User: How can a binder cover a helical surface rich in leucine and alanine while also satisfying the polar side chains scattered across it? The site is on a DUF3077 domain-containing protein from Pseudomonas, and the design is an 80-residue minibinder.

Target: MTKIVPDPPLVNPRKTAYTAFGCCNGNHPPLFSVCEGIELEDALVHLSLQIQCARDTTAQACERADAQFKHLLVAAQQSLEMSTVLIETVLDGMEAQAVDA

Starting binder: SKSRSRREEKKEILSAAEALLETLESQLSQIEEELKKMDDDDEDKEQTKIVVSQLKMIIKFFIFLVAVLKDYFLNDDDNS

Predicted complex (target, then binder):
């Protein structure tokens, strides 16, 4: 399998997100072994970066949208902001487990 | 502040992630509807396509995150 075409959604959504993330071959275990905490932290960092890019692009689209479409884009931007907070909460919780009980 | 079990904290995080995923999916669907209404020569269409592509990637990643969090919390709890 090459990286030329993103795979369509599969029976297992985890593999779809893995492919979209652009990580390496499906033959080795790094994303299937994301159940390990280290791989999960890396995945969360990458998701946070993608969310920031989307927030920036959505903000630019908001500047050009008419009133009705702008409201939809603002709502999406708010959801992206909440997603950032969620990811940070998960990351903070993982660090708290590592340092303390 | 109240002490909660780590199990409850994990459930709250997972529930929030699932709620955000559903919200993002709904918002993407609505944005895709708006994209389809745009004329091909509308300058805003290209920007909207980028937003759609980014949201699709984020949603797929979020689906992955939710699934991983379910396995991570269930498989790596201290009950084993």
């Amino acid at each position: 399998m090459t990286k030329i075409v993103p795979d369509p959604p599969l029976v297992n959504p985890r593999k779809t997100a893995y492919t979209a993330f652009g990580c390496c071959n499906g033959n080795h275990p790094p994303l299937f072994s994301v159940c390990e905490g280290i791989e999960l932290e890396d995945a969360l960092v990458h998701l946070s970066l993608q969310i920031q890019c989307a927030r920036d692009t959505t903000a630019q689209a908001c500047e050009r949208a008419d009133a009705q479409f702008k409201h939809l884009l603002v709502a999406a931007q708010q959801s992206l902001e909440m997603s950032t907070v969620l990811i940070e909460t998960v990351l903070d919780g993982m660090e708290a487990q590592a340092v303390d009980a | 502040s109240k002490s909660r079990s780590r199990r409850e904290e994990k459930k709250e995080i997972l529930s929030a992630a699932e709620a955000l995923l559903e919200t993002l999916e709904s918002q993407l669907s609505q944005i895709e509807e708006e994209l389809k209404k745009m004329d091909d020569d509308d300058e805003d269409k290209e920007q909207t396509k980028i937003v759609v592509s980014q949201l699709k990637m984020i949603i797929k990643f979020f689906i992955f995150l939710v699934a991983v969090l379910k396995d991570y919390f269930l498989n790596d709890d201290d009950n084993s």

Expert: It needs nonpolar side chains that fit the surface, and partners for any polar groups it buries. The starting design approaches this with two helices laid against the target. All structures and binding outcomes here are computed predictions, not measurements.

User: What does the binder substitution D44L do? D44, in the second helix, rests against target R64.

Expert: The modelled interaction gets stronger. Leucine keeps that contact and adds target A61, A65 and F69, while binder V51 picks up target T58. Despite the arginine, this patch is largely nonpolar, so it probably suits a hydrocarbon better than a carboxylate that is costly to strip of water. This mutant becomes the running best.

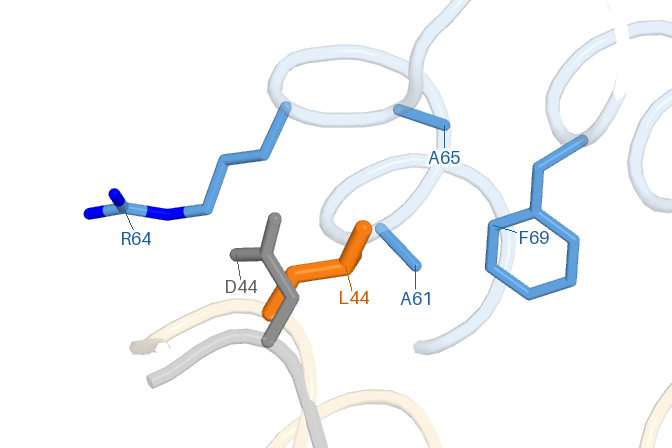
D44L beside target A61, R64, A65 and F69, with the old side chain gray, the new one orange and target residues blue. Throughout, dashed lines are the polar contacts of just the one model drawn; the discussion ignores those that don't recur across predictions.

User: What about L44Y with D71E? L44 touches target A61, R64, A65 and F69, while D71, farther along the helix, has no regular partner.

Expert: Predicted affinity falls, and neither substitution is kept. Tyrosine retains target R64 and A65 but loses A61 and F69, and E71 stays unengaged. The large ring may fit this patch poorly, though its effect is not separated from that of D71E.

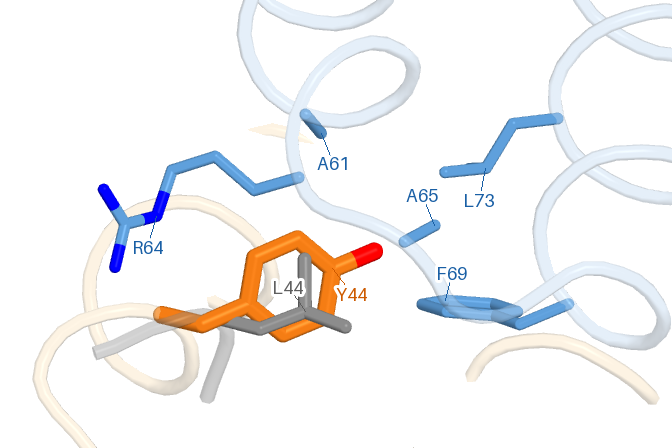
L44Y with target A61, R64, A65, F69 and L73.

User: And A67K? In the running best, this second-helix alanine makes no lasting contact with the target.

Expert: Predicted affinity is about the same, so alanine stays. Lysine finds no partner either, which probably leaves its charge in water.

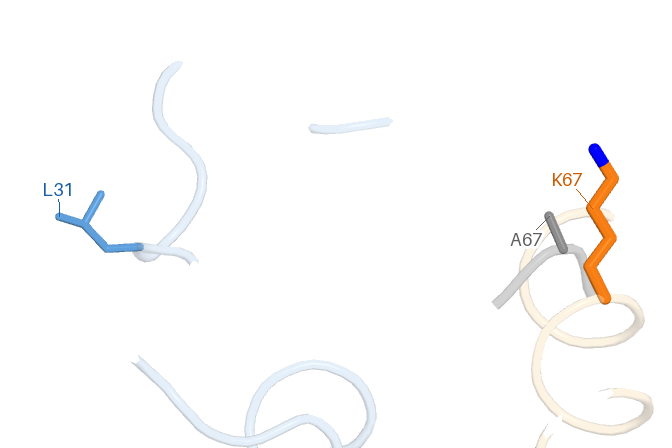
A67K with target L31.

User: What happens with F61G and D71R together? F61, in the second helix, lies against target F21 and L47, and D71 is off the interface.

Expert: Predicted affinity rises, and both substitutions enter the running best. G61 only grazes target L47, and R71 has no persistent partner. Elsewhere, binder Y72 gains target F32, while binder L55 loses target L80.

These contacts do not readily explain the gain, especially as glycine usually destabilizes helices. Removing the ring might let the helix settle differently, or arginine might complement the target's net negative charge. Neither substitution can be credited alone.

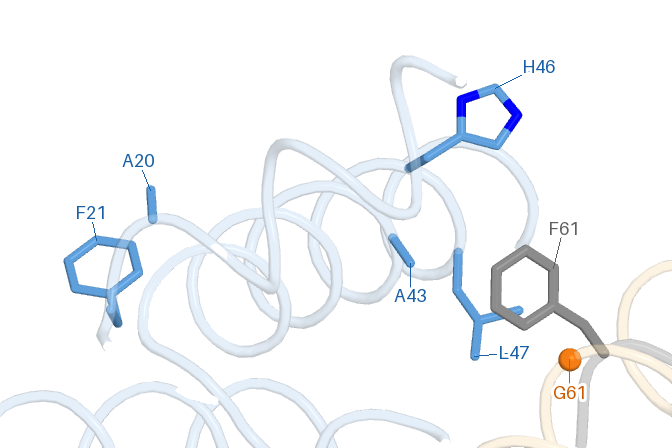
F61G with target A20, F21, A43, H46 and L47.

User: In the first helix, A17 just brushes target L86. How does A17P fare?

Expert: The modelled interaction gets weaker, so A17 remains. Proline sits more fully against target L86, but binder F64 loses target L40. Proline lacks the backbone NH needed for helical hydrogen bonding, so distortion of the helix may outweigh the local contact.

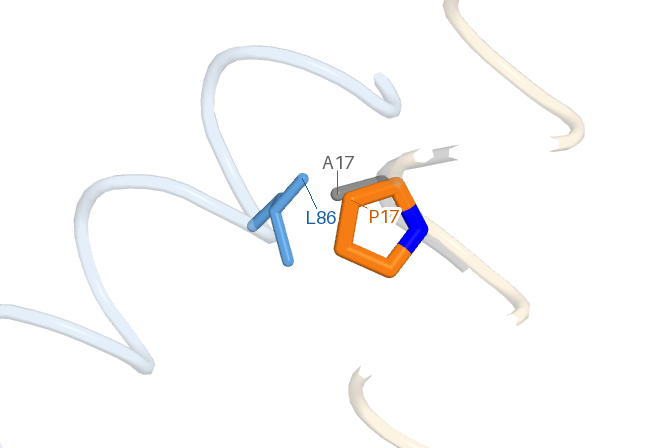
A17P with target L86.

User: Binder Q47, in the second helix, touches target Q60 and A61 and hydrogen-bonds to R64. What does Q47L do?

Expert: There is little change in predicted affinity, and the running best stands. Leucine lies against the same residues without the hydrogen bond. Nonpolar contact may compensate for the lost polar one.

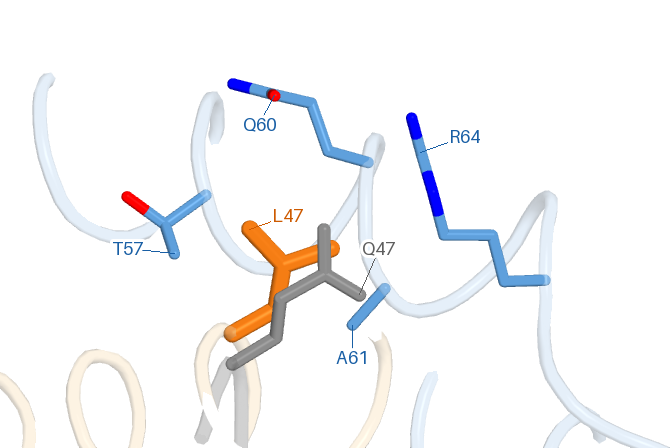
Q47L with target T57, Q60, A61 and R64.

User: Suppose I13E is paired with A67K. I13, in the first helix, meets target T89, while A67 has no partner.

Expert: The modelled interaction holds level, and neither is adopted. E13 reaches target L86, T89 and V90, and K67 remains free. Binder A16 gains target L86, but binder Y72 loses target F32. The added contacts may be offset by that loss, or by placing a charge beside nonpolar residues.

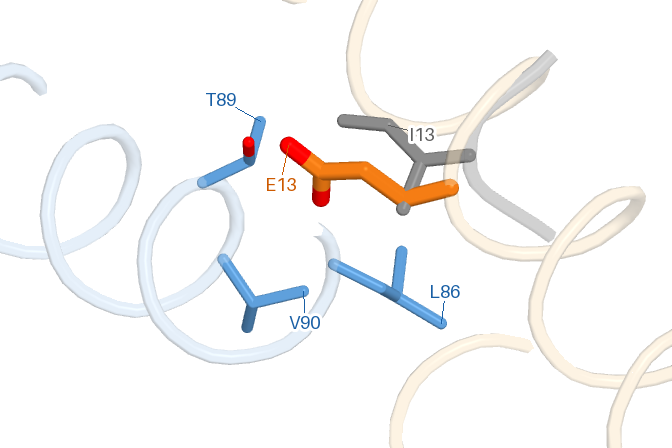
I13E with target L86, T89 and V90.

User: What about Q47H, replacing the glutamine that touches target Q60 and A61 and bonds to R64?

Expert: Predicted affinity hardly moves, so glutamine stays. Histidine contacts the same residues without the hydrogen bond, and binder Y72 parts from target F32. Together with Q47L, this suggests that the bond is replaceable.

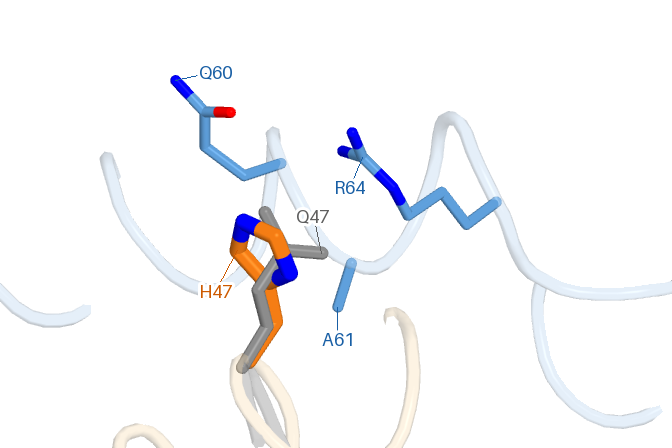
Q47H with target Q60, A61 and R64, the old binder overlaid on the new pose.

User: Binder N75 sits in a loop with no consistent target contact. What comes of N75E?

Expert: The mutant roughly matches the running best in predicted affinity and is set aside. Glutamate is also unengaged, presumably facing solvent, although distant binder I13 gains target L86.

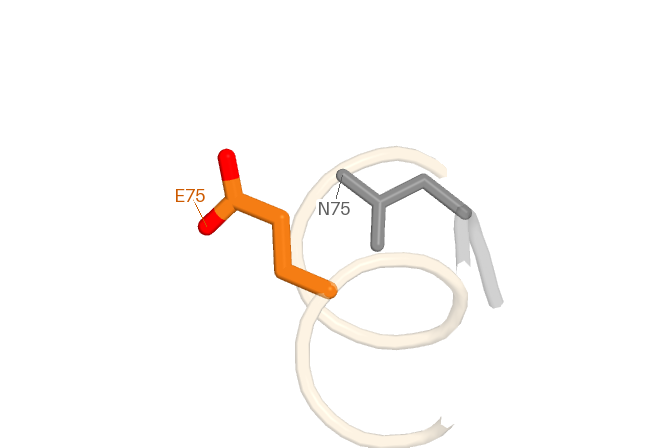
N75E, with the old binder overlaid on the new pose and no target residue near enough to draw.

User: And N75E combined with I58V? N75 is free, while I58, in the second helix, nestles against target L47, Q50 and I51.

Expert: The modelled interaction is about as strong as before, so neither carries forward. Valine keeps target Q50 and I51 but loses L47, and E75 stays free. Binder L55 regains target L80 as binder Y72 loses target F32. Small packing shifts may balance the missing carbon.

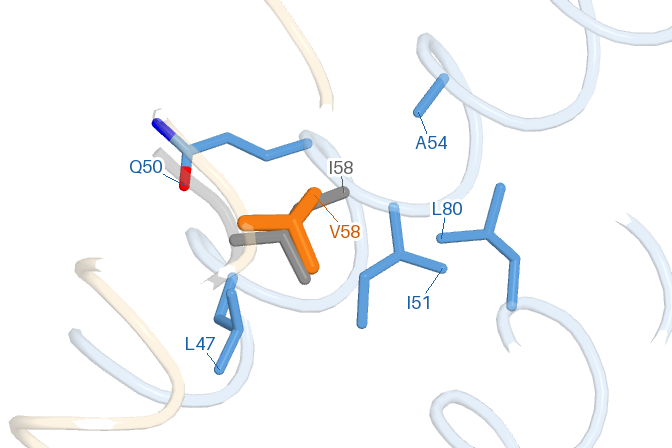
I58V with target L47, Q50, I51, A54 and L80.

User: Binder F64, in the second helix, leans on target L40. What does F64M change?

Expert: Predicted affinity is essentially unchanged, and F64 is retained. Methionine makes no durable contact, while binder Q47 adds packing against target R64 and binder L55 meets target L80. Either the ring contributes little or those gains make up for it.

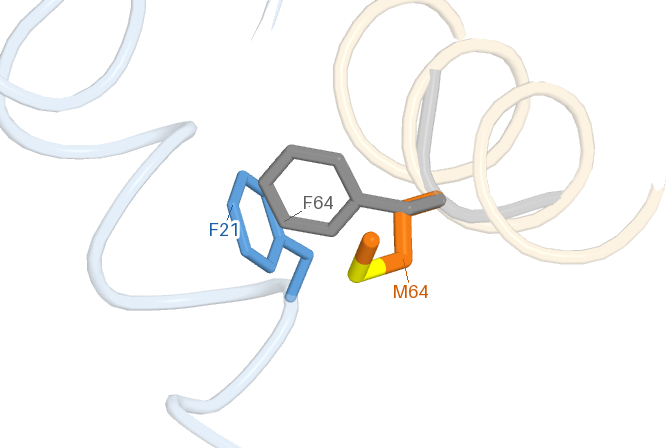
F64M with target F21, the old binder overlaid on the new pose.

User: How about Q30M with L44V? Q30, in the first helix, touches target L72, and L44 covers target A61, R64, A65 and F69.

Expert: The pair leaves predicted affinity about where it is and is not kept. M30 still touches target L72, while V44 holds only target A61 and R64. Binder I13 gains target L86, and binder Q47 loses its hydrogen bond to target R64. A smaller aliphatic residue may suffice at position 44, unless methionine is masking a cost.

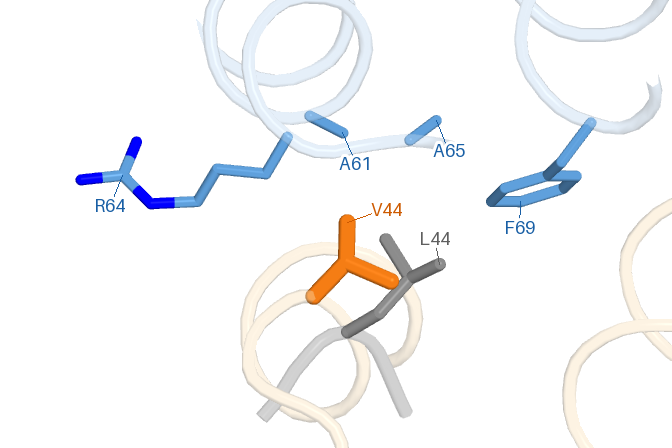
L44V with target A61, R64, A65 and F69.

User: What does I58V do alone, given the isoleucine's contacts with target L47, Q50 and I51?

Expert: No clear change appears in the modelled interaction, so I58 stays. Valine again loses target L47. Binder I31 and L55 gain target L73 and L80, respectively, and binder Y72 loses target F32. The position seems to tolerate a slightly shorter nonpolar side chain.

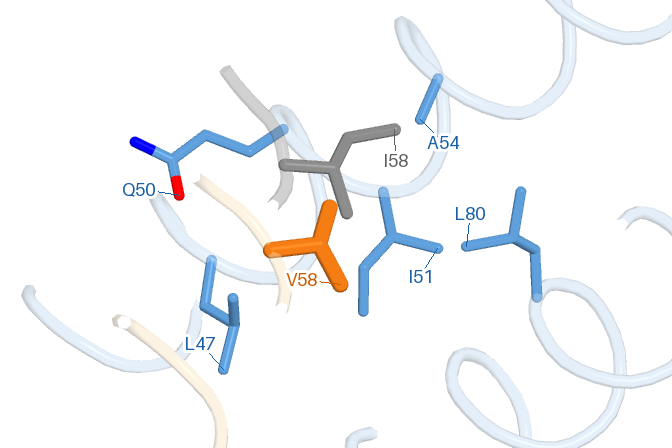
I58V as a single substitution, with target L47, Q50, I51, A54 and L80.

User: And A67K alone on the present running best, where A67 still lacks a partner?

Expert: Predicted affinity stays level, and the substitution is dropped. Lysine again engages nothing consistently, as expected of a position outside the interface.

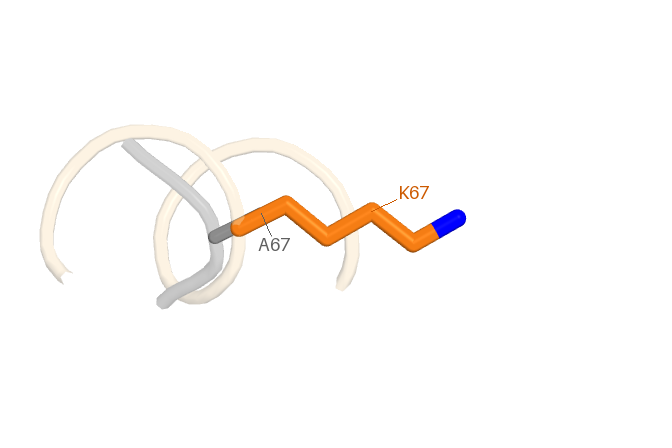
A67K, with no target residue near enough to draw.

User: What if I13E comes with E43D? I13 touches target T89, and E43, in the second helix, lies against target R64 and forms a salt bridge with it.

Expert: The modelled interaction is much the same, leaving the running best in place. D43 keeps the salt bridge but not the packing, and E13 contacts target L86, T89 and V90. Once more, binder A16 gains target L86 and binder Y72 loses target F32. The shorter acid appears adequate for pairing with the arginine.

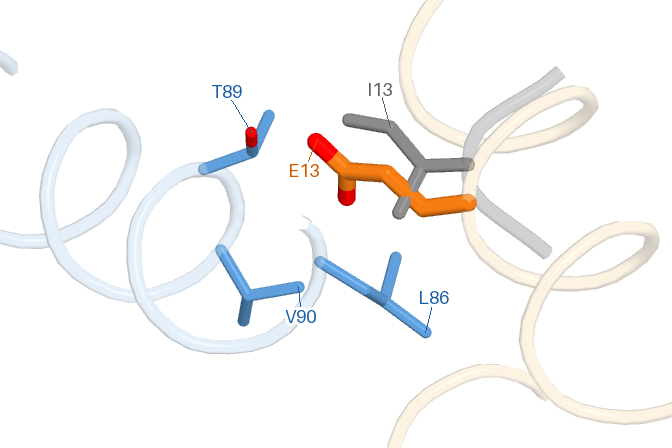
I13E beside target L86, T89 and V90.

User: What about E43D with L65M? E43 packs and pairs with target R64, while L65, in the same helix, only skims target L44 and I87.

Expert: Predicted affinity shows no real shift, and neither is retained. Here D43 keeps both the packing and the salt bridge, and M65 settles against target L44. However, binder Q47 loses its hydrogen bond to target R64, and binder F64 and Y72 lose target L40 and F32. The gain and losses may cancel.

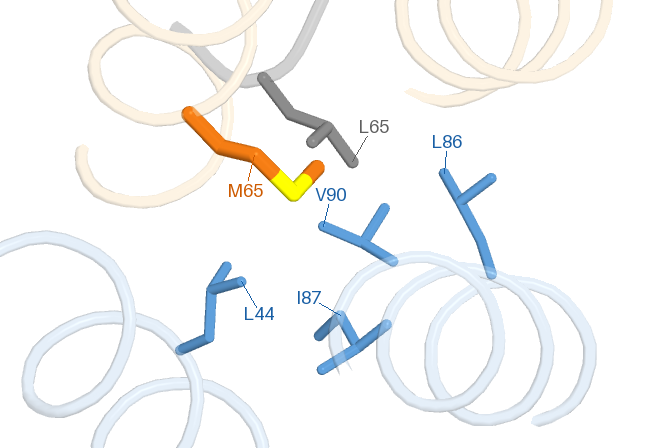
L65M with target L44, L86, I87 and V90.

User: Binder E34, in the first helix, rests on target F69. What follows from E34R?

Expert: Reversing the charge leaves the modelled interaction about equal, so E34 stays. Arginine keeps target F69 and forms a salt bridge with target D66. Binder I13, Q47 and L55 add packing against target L86, R64 and L80, respectively, while binder Y72 loses target F32. An exposed salt bridge may yield little because water already stabilizes both charges.

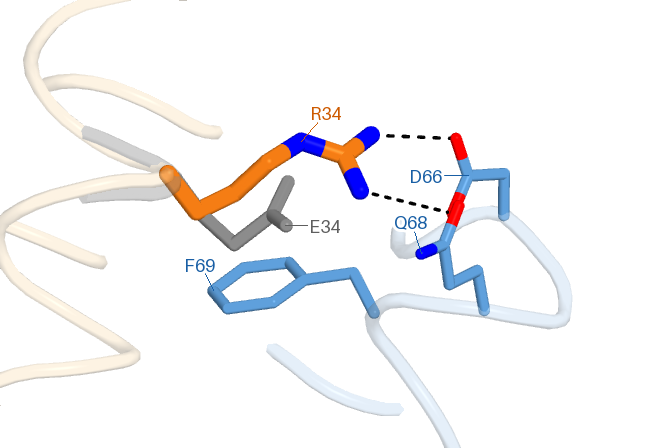
E34R with target D66, Q68 and F69, the old binder overlaid on the new pose.

User: Which design comes out best overall?

Expert: The one carrying D44L, F61G and D71R. Its predicted affinity is higher than that of the starting design, and its interface is modelled with confidence.

Final binder: SKSRSRREEKKEILSAAEALLETLESQLSQIEEELKKMDDDDELKEQTKIVVSQLKMIIKGFIFLVAVLKRYFLNDDDNS

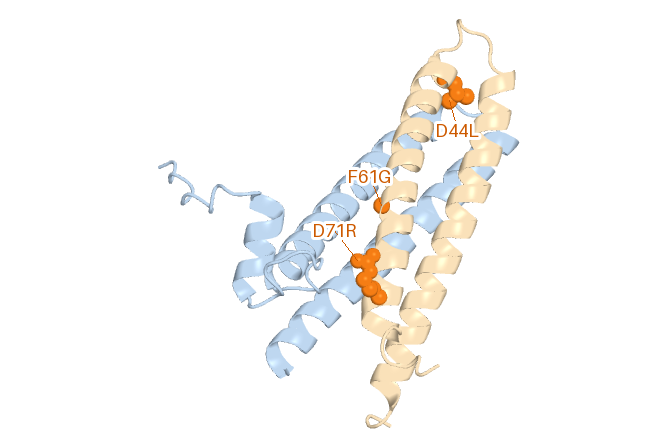
The final complex, with the target pale blue, the binder pale orange and the side chains that differ from the start as orange spheres.

User: So what does this target want from a binder?

Expert: The predictions favor a long nonpolar face with a few polar partners. On the first helix and following loop, binder L20 covers target M82 and L86, while binder I31, E34 and M38 gather around target F69. On the second helix, binder I58 meets target L47 and I51, F62 meets target L86, V68 meets target L40, and L69 meets target V90. Binder Q27 hydrogen-bonds to target S79 and the A75 backbone, and binder Q54 to target T57. Most of these positions are never varied, so their importance is inferred from contacts alone.

The clearest preference is for an aliphatic side chain at binder position 44, with leucine best supported. Nearby, either acid at 43 pairs with target R64, and 47 accepts glutamine, leucine or histidine. Isoleucine or valine serves at 58. Glycine at 61 and arginine at 71 are favored as a pair, with their separate roles unresolved.

The predictions argue against proline at binder position 17 and against tyrosine at 44 combined with glutamate at 71. They give no reason to add charges at the unengaged positions 67 and 75, or to assume that an extra contact or salt bridge will raise predicted affinity.